Nanobody mutations against an actinomycete thioesterase family protein

The target, a thioesterase family protein from Actinomycetes, possibly a single domain of it: MRIIEEARHTFLGHPVTPHAPGGLLDLVPSHIQHLVRRQDIEYRDELWYQAEPFLVDVWVSAVGTTSFRLGSAIRTSADAEPAVTAEAVIVLVDLETGKPWPIPCEIGGQFTGSVIPQ

The starting nanobody (VHH): QVQLQESGGGLVQAGGSLRLSCAASGGTSSINVMGWFRQAPGKEREFVAASSWSSGNTYYADSVRGRFTISRDNAKNTVYLEMNSLKPEDTAVYYCAALQFSFDSSGSVKVNRFWGQGTQVTVSS

The two are predicted to dock like this:
Amino acid sequence: MRIIEEARHTFLGHPVTPHAPGGLLDLVPSHIQHLVRRQDIEYRDELWYQAEPFLVDVWVSAVGTTSFRLGSAIRTSADAEPAVTAEAVIVLVDLETGKPWPIPCEIGGQFTGSVIPQ
Amino acid sequence: QVQLQESGGGLVQAGGSLRLSCAASGGTSSINVMGWFRQAPGKEREFVAASSWSSGNTYYADSVRGRFTISRDNAKNTVYLEMNSLKPEDTAVYYCAALQFSFDSSGSVKVNRFWGQGTQVTVSS
């Protein structure tokens, strides 16, 4: 589902350029790579063309030891039930060690607050 | 089996530039990341830079960020390291690396690393 993938990329960000919008991954060291281990998508309704933009929400739903989960939802309007919902499991790998990266407690707390650093 | 061939090392004066290349062959469809590590005499091999094959994301060690740039040519299965503003501390054998990620039955990520032969970079003061 390309809409959810693009929203997830925006929410996570990646500090590859000085002018790129920031995201959740600004909170991790530069040598930590994220991977999508699993994505579950539920199509609750069909998405038809409409003039108004779809509303797409992304949030952190859980934080594990070396992983975290992102929830997402697509709505046709603020009052509508989600037409599509998804959950992704994101794992973190330390490229220096070649091993899963344990999320420090302070960073895990910032993930659940959904704070995007400036 | 994945095979990696580095080129582009050599001797350069401080402040100079070099470009390293690494071509991958054999089993390349299974590669997730290509990048560079380096090992100075008497030190452990350390991470320098990497590029994700699927996403194009780039990763840098703090010691090289802003001076080194990694890029790739997917058609040639080749990764490049442009090294600028070189310092004597950058002197090392530079190793190309290819990384494969897999997940075990518990969902933990496993990383298999493959190494090239290495190429010497020497930065004189």

The site centres on the target's strand residues Ile32 to Leu35, Arg37, Val91, Val93, Gly98 and Pro100, bordered by loops at His14 to Val16, Ser30 to His31 and Leu95 to Thr97. The binder's CDR3 covers the largely hydrophobic patch running from Leu35 to Pro100, while its Phe47 and Tyr59 meet target Leu95 and nearby residues. Numbering is sequential along each chain, with no antibody scheme applied. All structures and mutation effects here are computed, and none is measured.

Relative to the starting design, p.Phe103His + p.Arg113Thr makes the predicted interaction weaker. Binder Phe103 in CDR3 lies against target Leu35, Arg37 and Val91, and binder Arg113 grazes the target's Leu95 to Gly98 turn. The variant has no reliable pose. A smaller, polar ring may suit Leu35 and Val91 poorly, but either mutation could be responsible.

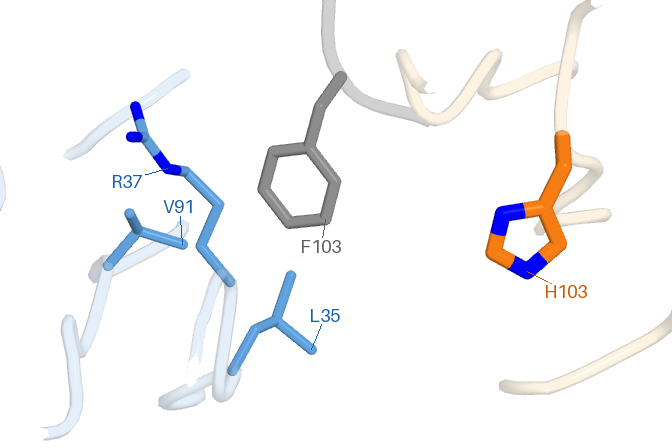
Binder p.Phe103His overlaid on the earlier pose by target Leu35, Arg37 and Val91, with the old side chain gray, the new one orange and target residues blue. These views use one predicted model apiece and draw its polar contacts as dashes; the description keeps to bonds found in a majority of the models.

Within the binder, p.Trp53Val + p.Ser102Thr increases predicted affinity. Neither position, in CDR2 and CDR3 respectively, holds a steady target contact before or after, and binder Arg65 loses its hydrogen bond to target Ser30. The contacts don't explain the gain. Both mutations are carried forward as the running best.

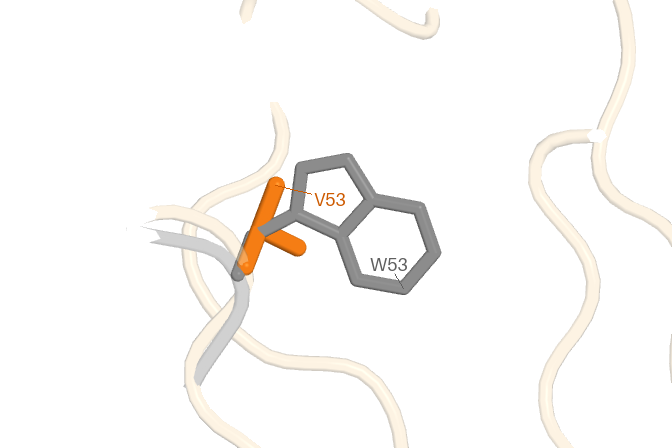
Binder p.Trp53Val, with no target residue close enough to draw.

For p.Val109Leu, the prediction is a loss of affinity. Binder Val109 in CDR3 rests on target Val93 and Pro100, and with leucine the complex cannot be placed confidently. Leucine is just as hydrophobic but longer, so shape may matter in this background.

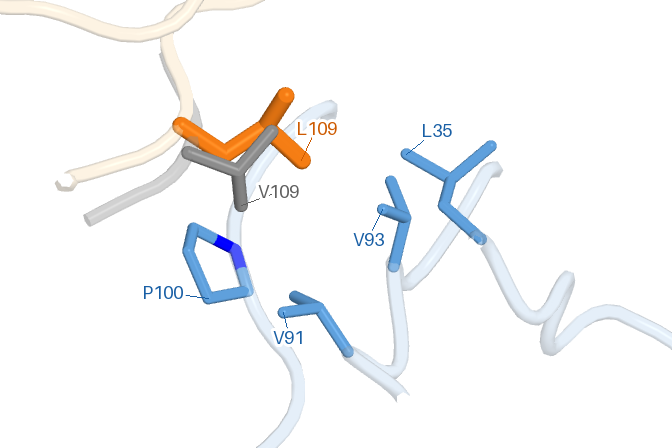
Binder p.Val109Leu by target Leu35, Val91, Val93 and Pro100.

With p.Phe103Ile + p.Gly107Glu, modelled target engagement is greatly reduced relative to the running best. Binder Phe103 gives up its broad ring against target Leu35, Arg37 and Val91, and Gly107, which only brushes Arg37, acquires a side chain. Glutamate could in principle pair with that arginine, but no dependable pose emerges and the two effects can't be separated.

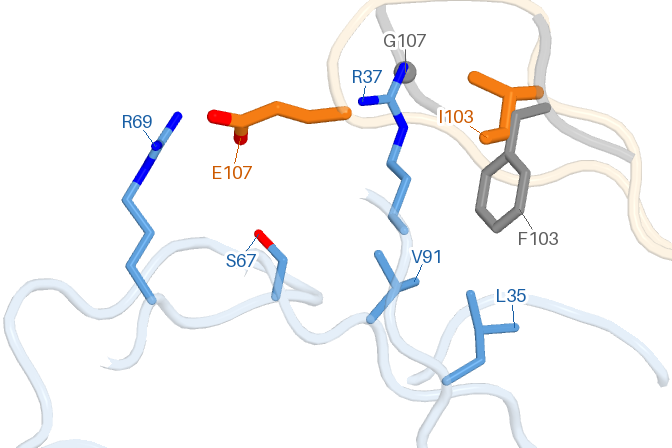
Binder p.Phe103Ile + p.Gly107Glu by target Leu35, Arg37, Ser67, Arg69 and Val91.

Compared with the running best, p.Val111Ile makes the predicted interaction weaker. Binder Val111 in CDR3 sits against target Gly98, while the isoleucine variant has no settled pose. Lying on a glycine means lying close to backbone, which may leave little room for another carbon.

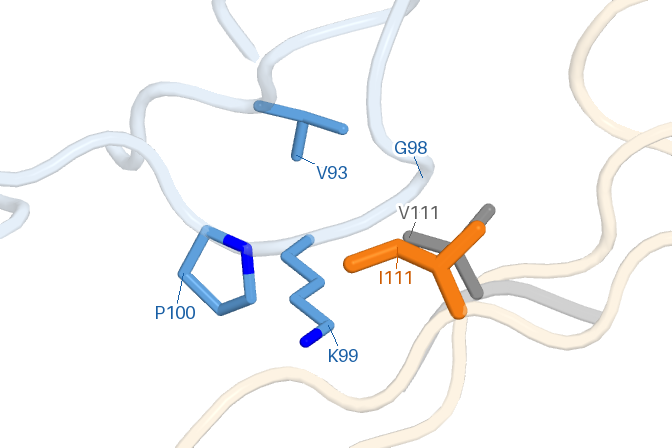
Binder p.Val111Ile by target Val93, Gly98, Lys99 and Pro100.

The p.Thr58Tyr mutation decreases the binder's computed affinity. Binder Thr58 in CDR2 makes only glancing contact with target Val16, and tyrosine leaves the placement uncertain. The ring may be too bulky here, though so light a contact explains little.

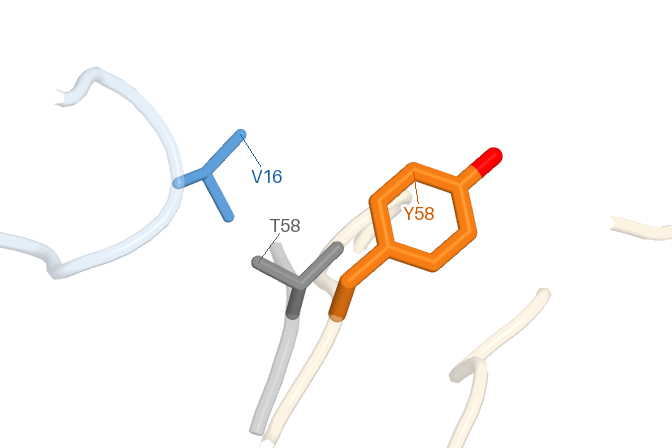
Binder p.Thr58Tyr by target Val16.

For p.Arg113Phe, the forecast is a large affinity loss. In the running best, binder Arg113 hydrogen bonds to the backbone of target Glu96 and Thr97 and leans on Gly98. The variant gives no trustworthy pose. Phenylalanine has no side-chain donor, so I infer that this turn prefers a long polar partner.

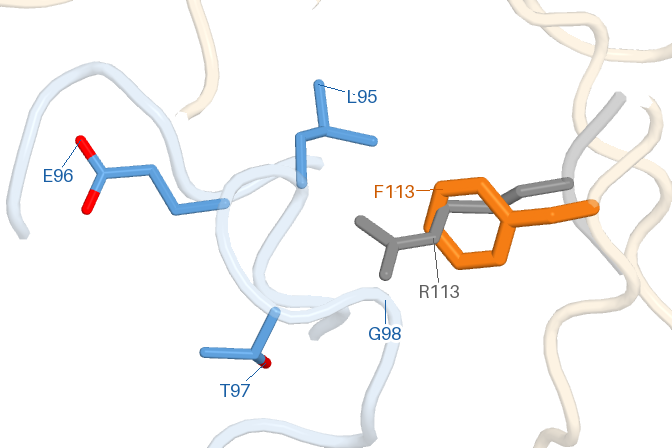
Binder p.Arg113Phe by target Leu95, Glu96, Thr97 and Gly98.

Under p.Phe101Leu + p.Gly107Tyr, predicted engagement falls far below the running best. Binder Phe101 in CDR3 covers target Gln33, Leu35 and Val93, with Gly107 just reaching Arg37. No clear pose remains. Lost aromatic surface or crowding at the glycine could each account for it.

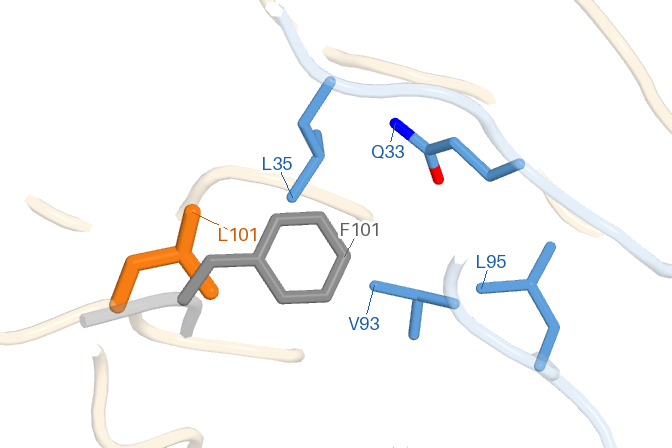
Binder p.Phe101Leu overlaid on the earlier pose by target Gln33, Leu35, Val93 and Leu95.

Against the running best, p.Ser54Asn + p.Val109Leu makes the modelled interaction much weaker. Binder Ser54 in CDR2 has no persistent target contact, Val109 lies on target Val93 and Pro100, and the variant's pose is unresolved. The drop exceeds that for leucine alone, so asparagine may add a cost the contacts don't reveal.

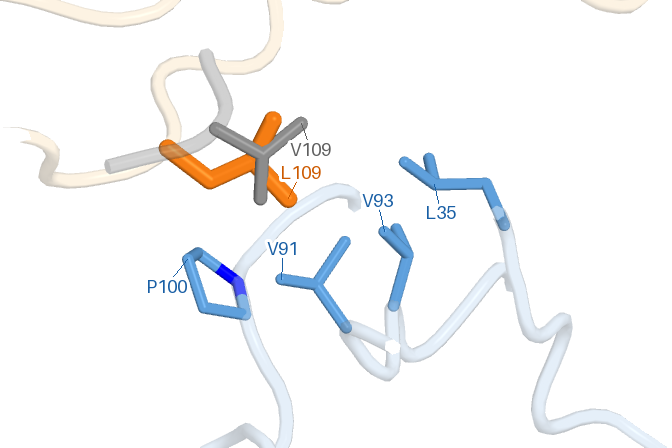
Binder p.Val109Leu by target Leu35, Val91, Val93 and Pro100.

In the binder, p.Phe101Trp lowers expected affinity. The phenylalanine fits against target Gln33, Leu35 and Val93, whereas tryptophan yields no reliable placement. Being aromatic is apparently not enough, and the larger ring system may overfill the space.

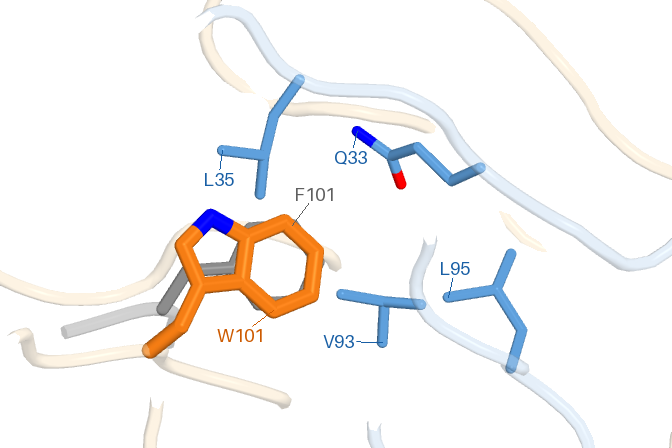
Binder p.Phe101Trp by target Gln33, Leu35, Val93 and Leu95.

For p.Gly107Arg, a large loss of affinity is predicted. Binder Gly107 skims target Arg37, and the variant has no convincing pose. Repulsion between arginines is possible, but the variants carrying glutamate or tyrosine here also fare badly, albeit with second mutations. A need for glycine's small size or backbone freedom would fit all three.

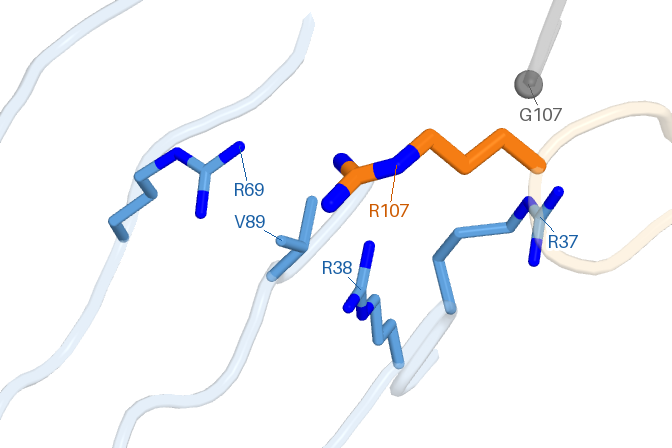
Binder p.Gly107Arg overlaid on the earlier pose by target Arg37, Arg38, Arg69 and Val89.

With p.Val111Thr, computed engagement improves on the running best. Threonine keeps valine's contact with target Gly98 and adds a hydrogen bond to its backbone. Binder Gly107 also regains a backbone hydrogen bond to target Arg37, while binder Asp62 loses one to target Ser30. Unlike isoleucine, threonine matches valine's size and offers a hydroxyl, which likely suits exposed backbone. This mutation joins the running best.

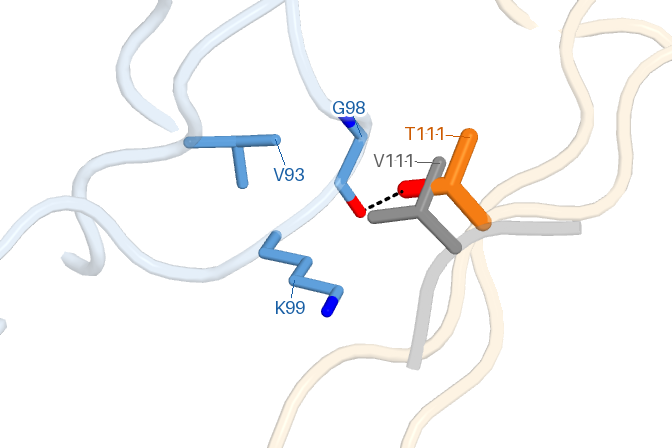
Binder p.Val111Thr by target Val93, Gly98 and Lys99.

Relative to the running best, p.Val33Thr makes the predicted interaction much stronger. Binder Val33 in CDR1 hardly reaches target Gln33, but threonine hydrogen bonds to it, and neighbouring binder Asn32 now does too. Replacing a methyl with a hydroxyl seems to give the glutamine a polar partner without adding bulk. It is carried forward too.

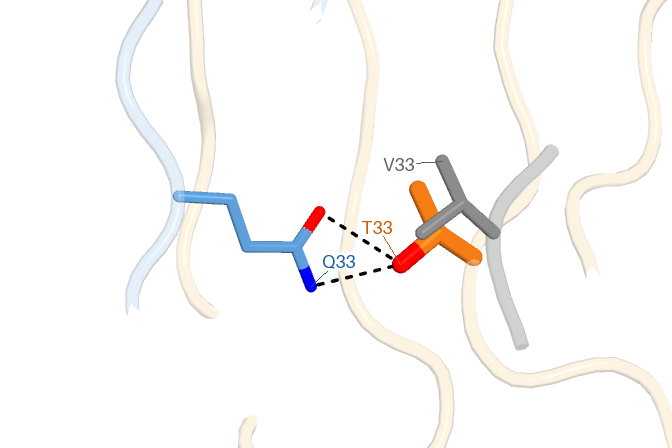
Binder p.Val33Thr by target Gln33.

The p.Ser52Ile + p.Arg113Ile combination sharply decreases predicted affinity. In CDR2, binder Ile52 packs against target Gln33, which serine only grazed, and binder Asp62 recovers its bond to target Ser30. Meanwhile, Ile113 drops the arginine's light contact with target Leu95 to Gly98. Added contacts evidently don't guarantee a gain. The loss fits the earlier Arg113 replacements, though isoleucine beside polar Gln33 could contribute.

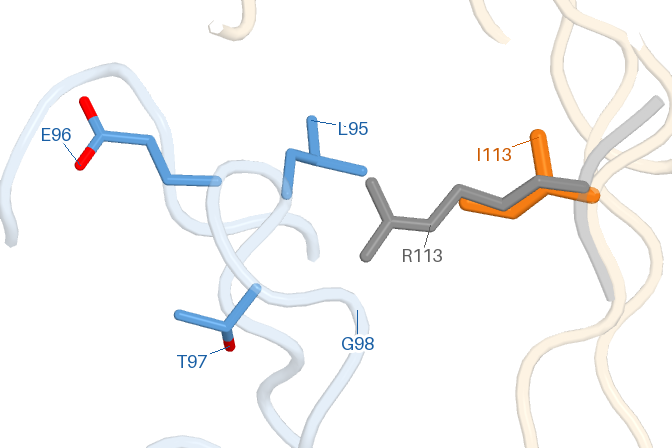
Binder p.Arg113Ile by target Leu95, Glu96, Thr97 and Gly98.

For p.Leu99Trp + p.Phe101Arg, the prediction is a steep affinity loss. Binder Leu99 in CDR3 lightly touches target Leu95, and Phe101 lies on target Gln33 and Leu35. The variant cannot be placed with confidence. A charge against Leu35 is plausibly costly, but so is tryptophan's bulk, and neither is tested alone.

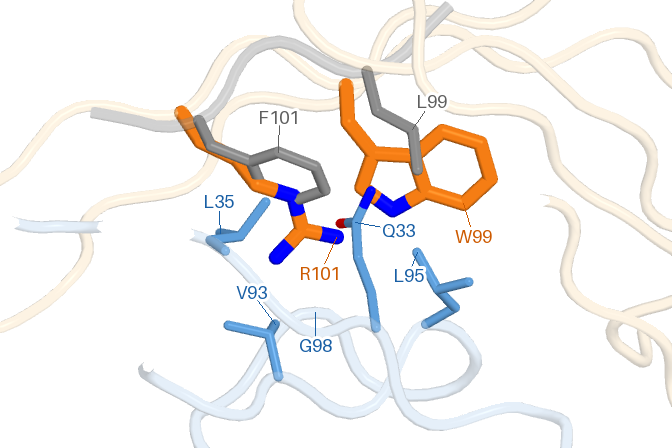
Binder p.Leu99Trp + p.Phe101Arg by target Gln33, Leu35, Val93, Leu95 and Gly98.

On the current running best, p.Val109Leu leaves modelled engagement about the same. Leucine keeps target Val93 and Pro100 but loses the contact valine now makes with Val91, while binder Phe101 trades target Gln33 for Val93. The same mutation was harmful earlier, so perhaps the added hydrogen bonds help the interface tolerate it. Valine stays.

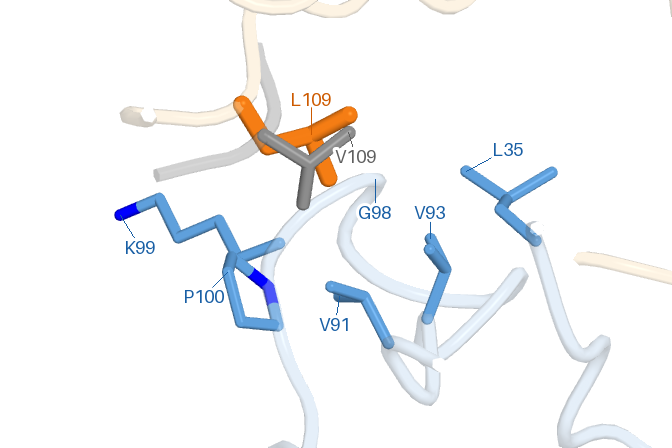
Binder p.Val109Leu by target Leu35, Val91, Val93, Gly98, Lys99 and Pro100.

The best design overall carries p.Val33Thr + p.Trp53Val + p.Ser102Thr + p.Val111Thr. It is predicted to bind far better than the start, with moderate confidence in the interface.

Its sequence: QVQLQESGGGLVQAGGSLRLSCAASGGTSSINTMGWFRQAPGKEREFVAASSVSSGNTYYADSVRGRFTISRDNAKNTVYLEMNSLKPEDTAVYYCAALQFTFDSSGSVKTNRFWGQGTQVTVSS

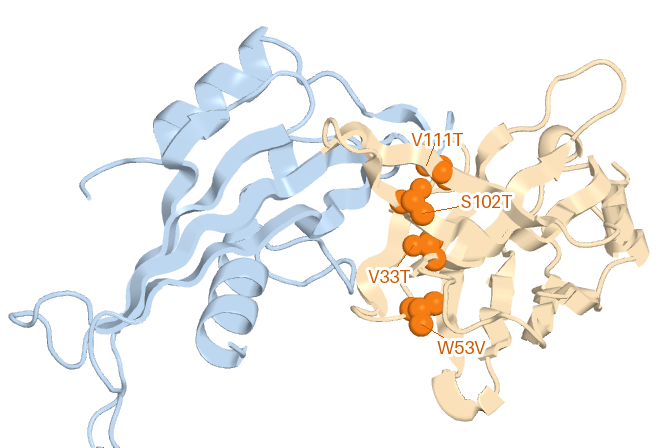
The final complex, with the target pale blue, the binder pale orange and side chains that differ from the start as orange spheres.

For this target, the predictions favor a hydrophobic CDR3 core with small polar residues at its edges. Binder Phe101, Phe103 and Val109 cover target Leu35, Val91, Val93 and Pro100, although Phe103 is only ever changed alongside another residue. Binder Thr33 and Asn32 hydrogen bond to target Gln33, and binder Thr111 to the backbone of target Gly98. Binder Phe47 and Tyr59 on target Leu95, and Tyr60 at target Ser30, also carry the interface but are untested.

The predictions also favor keeping binder Gly107 beside target Arg37 and binder Arg113 by the target's Glu96 to Gly98 turn. Extra bulk is the main thing to avoid: larger side chains at binder positions 58, 101, 107 and 111 all lower predicted affinity, and leucine at 109 is neutral at best. The clearest modelled gains come from swapping valine for similarly sized threonine where the target offers a hydrogen-bond partner.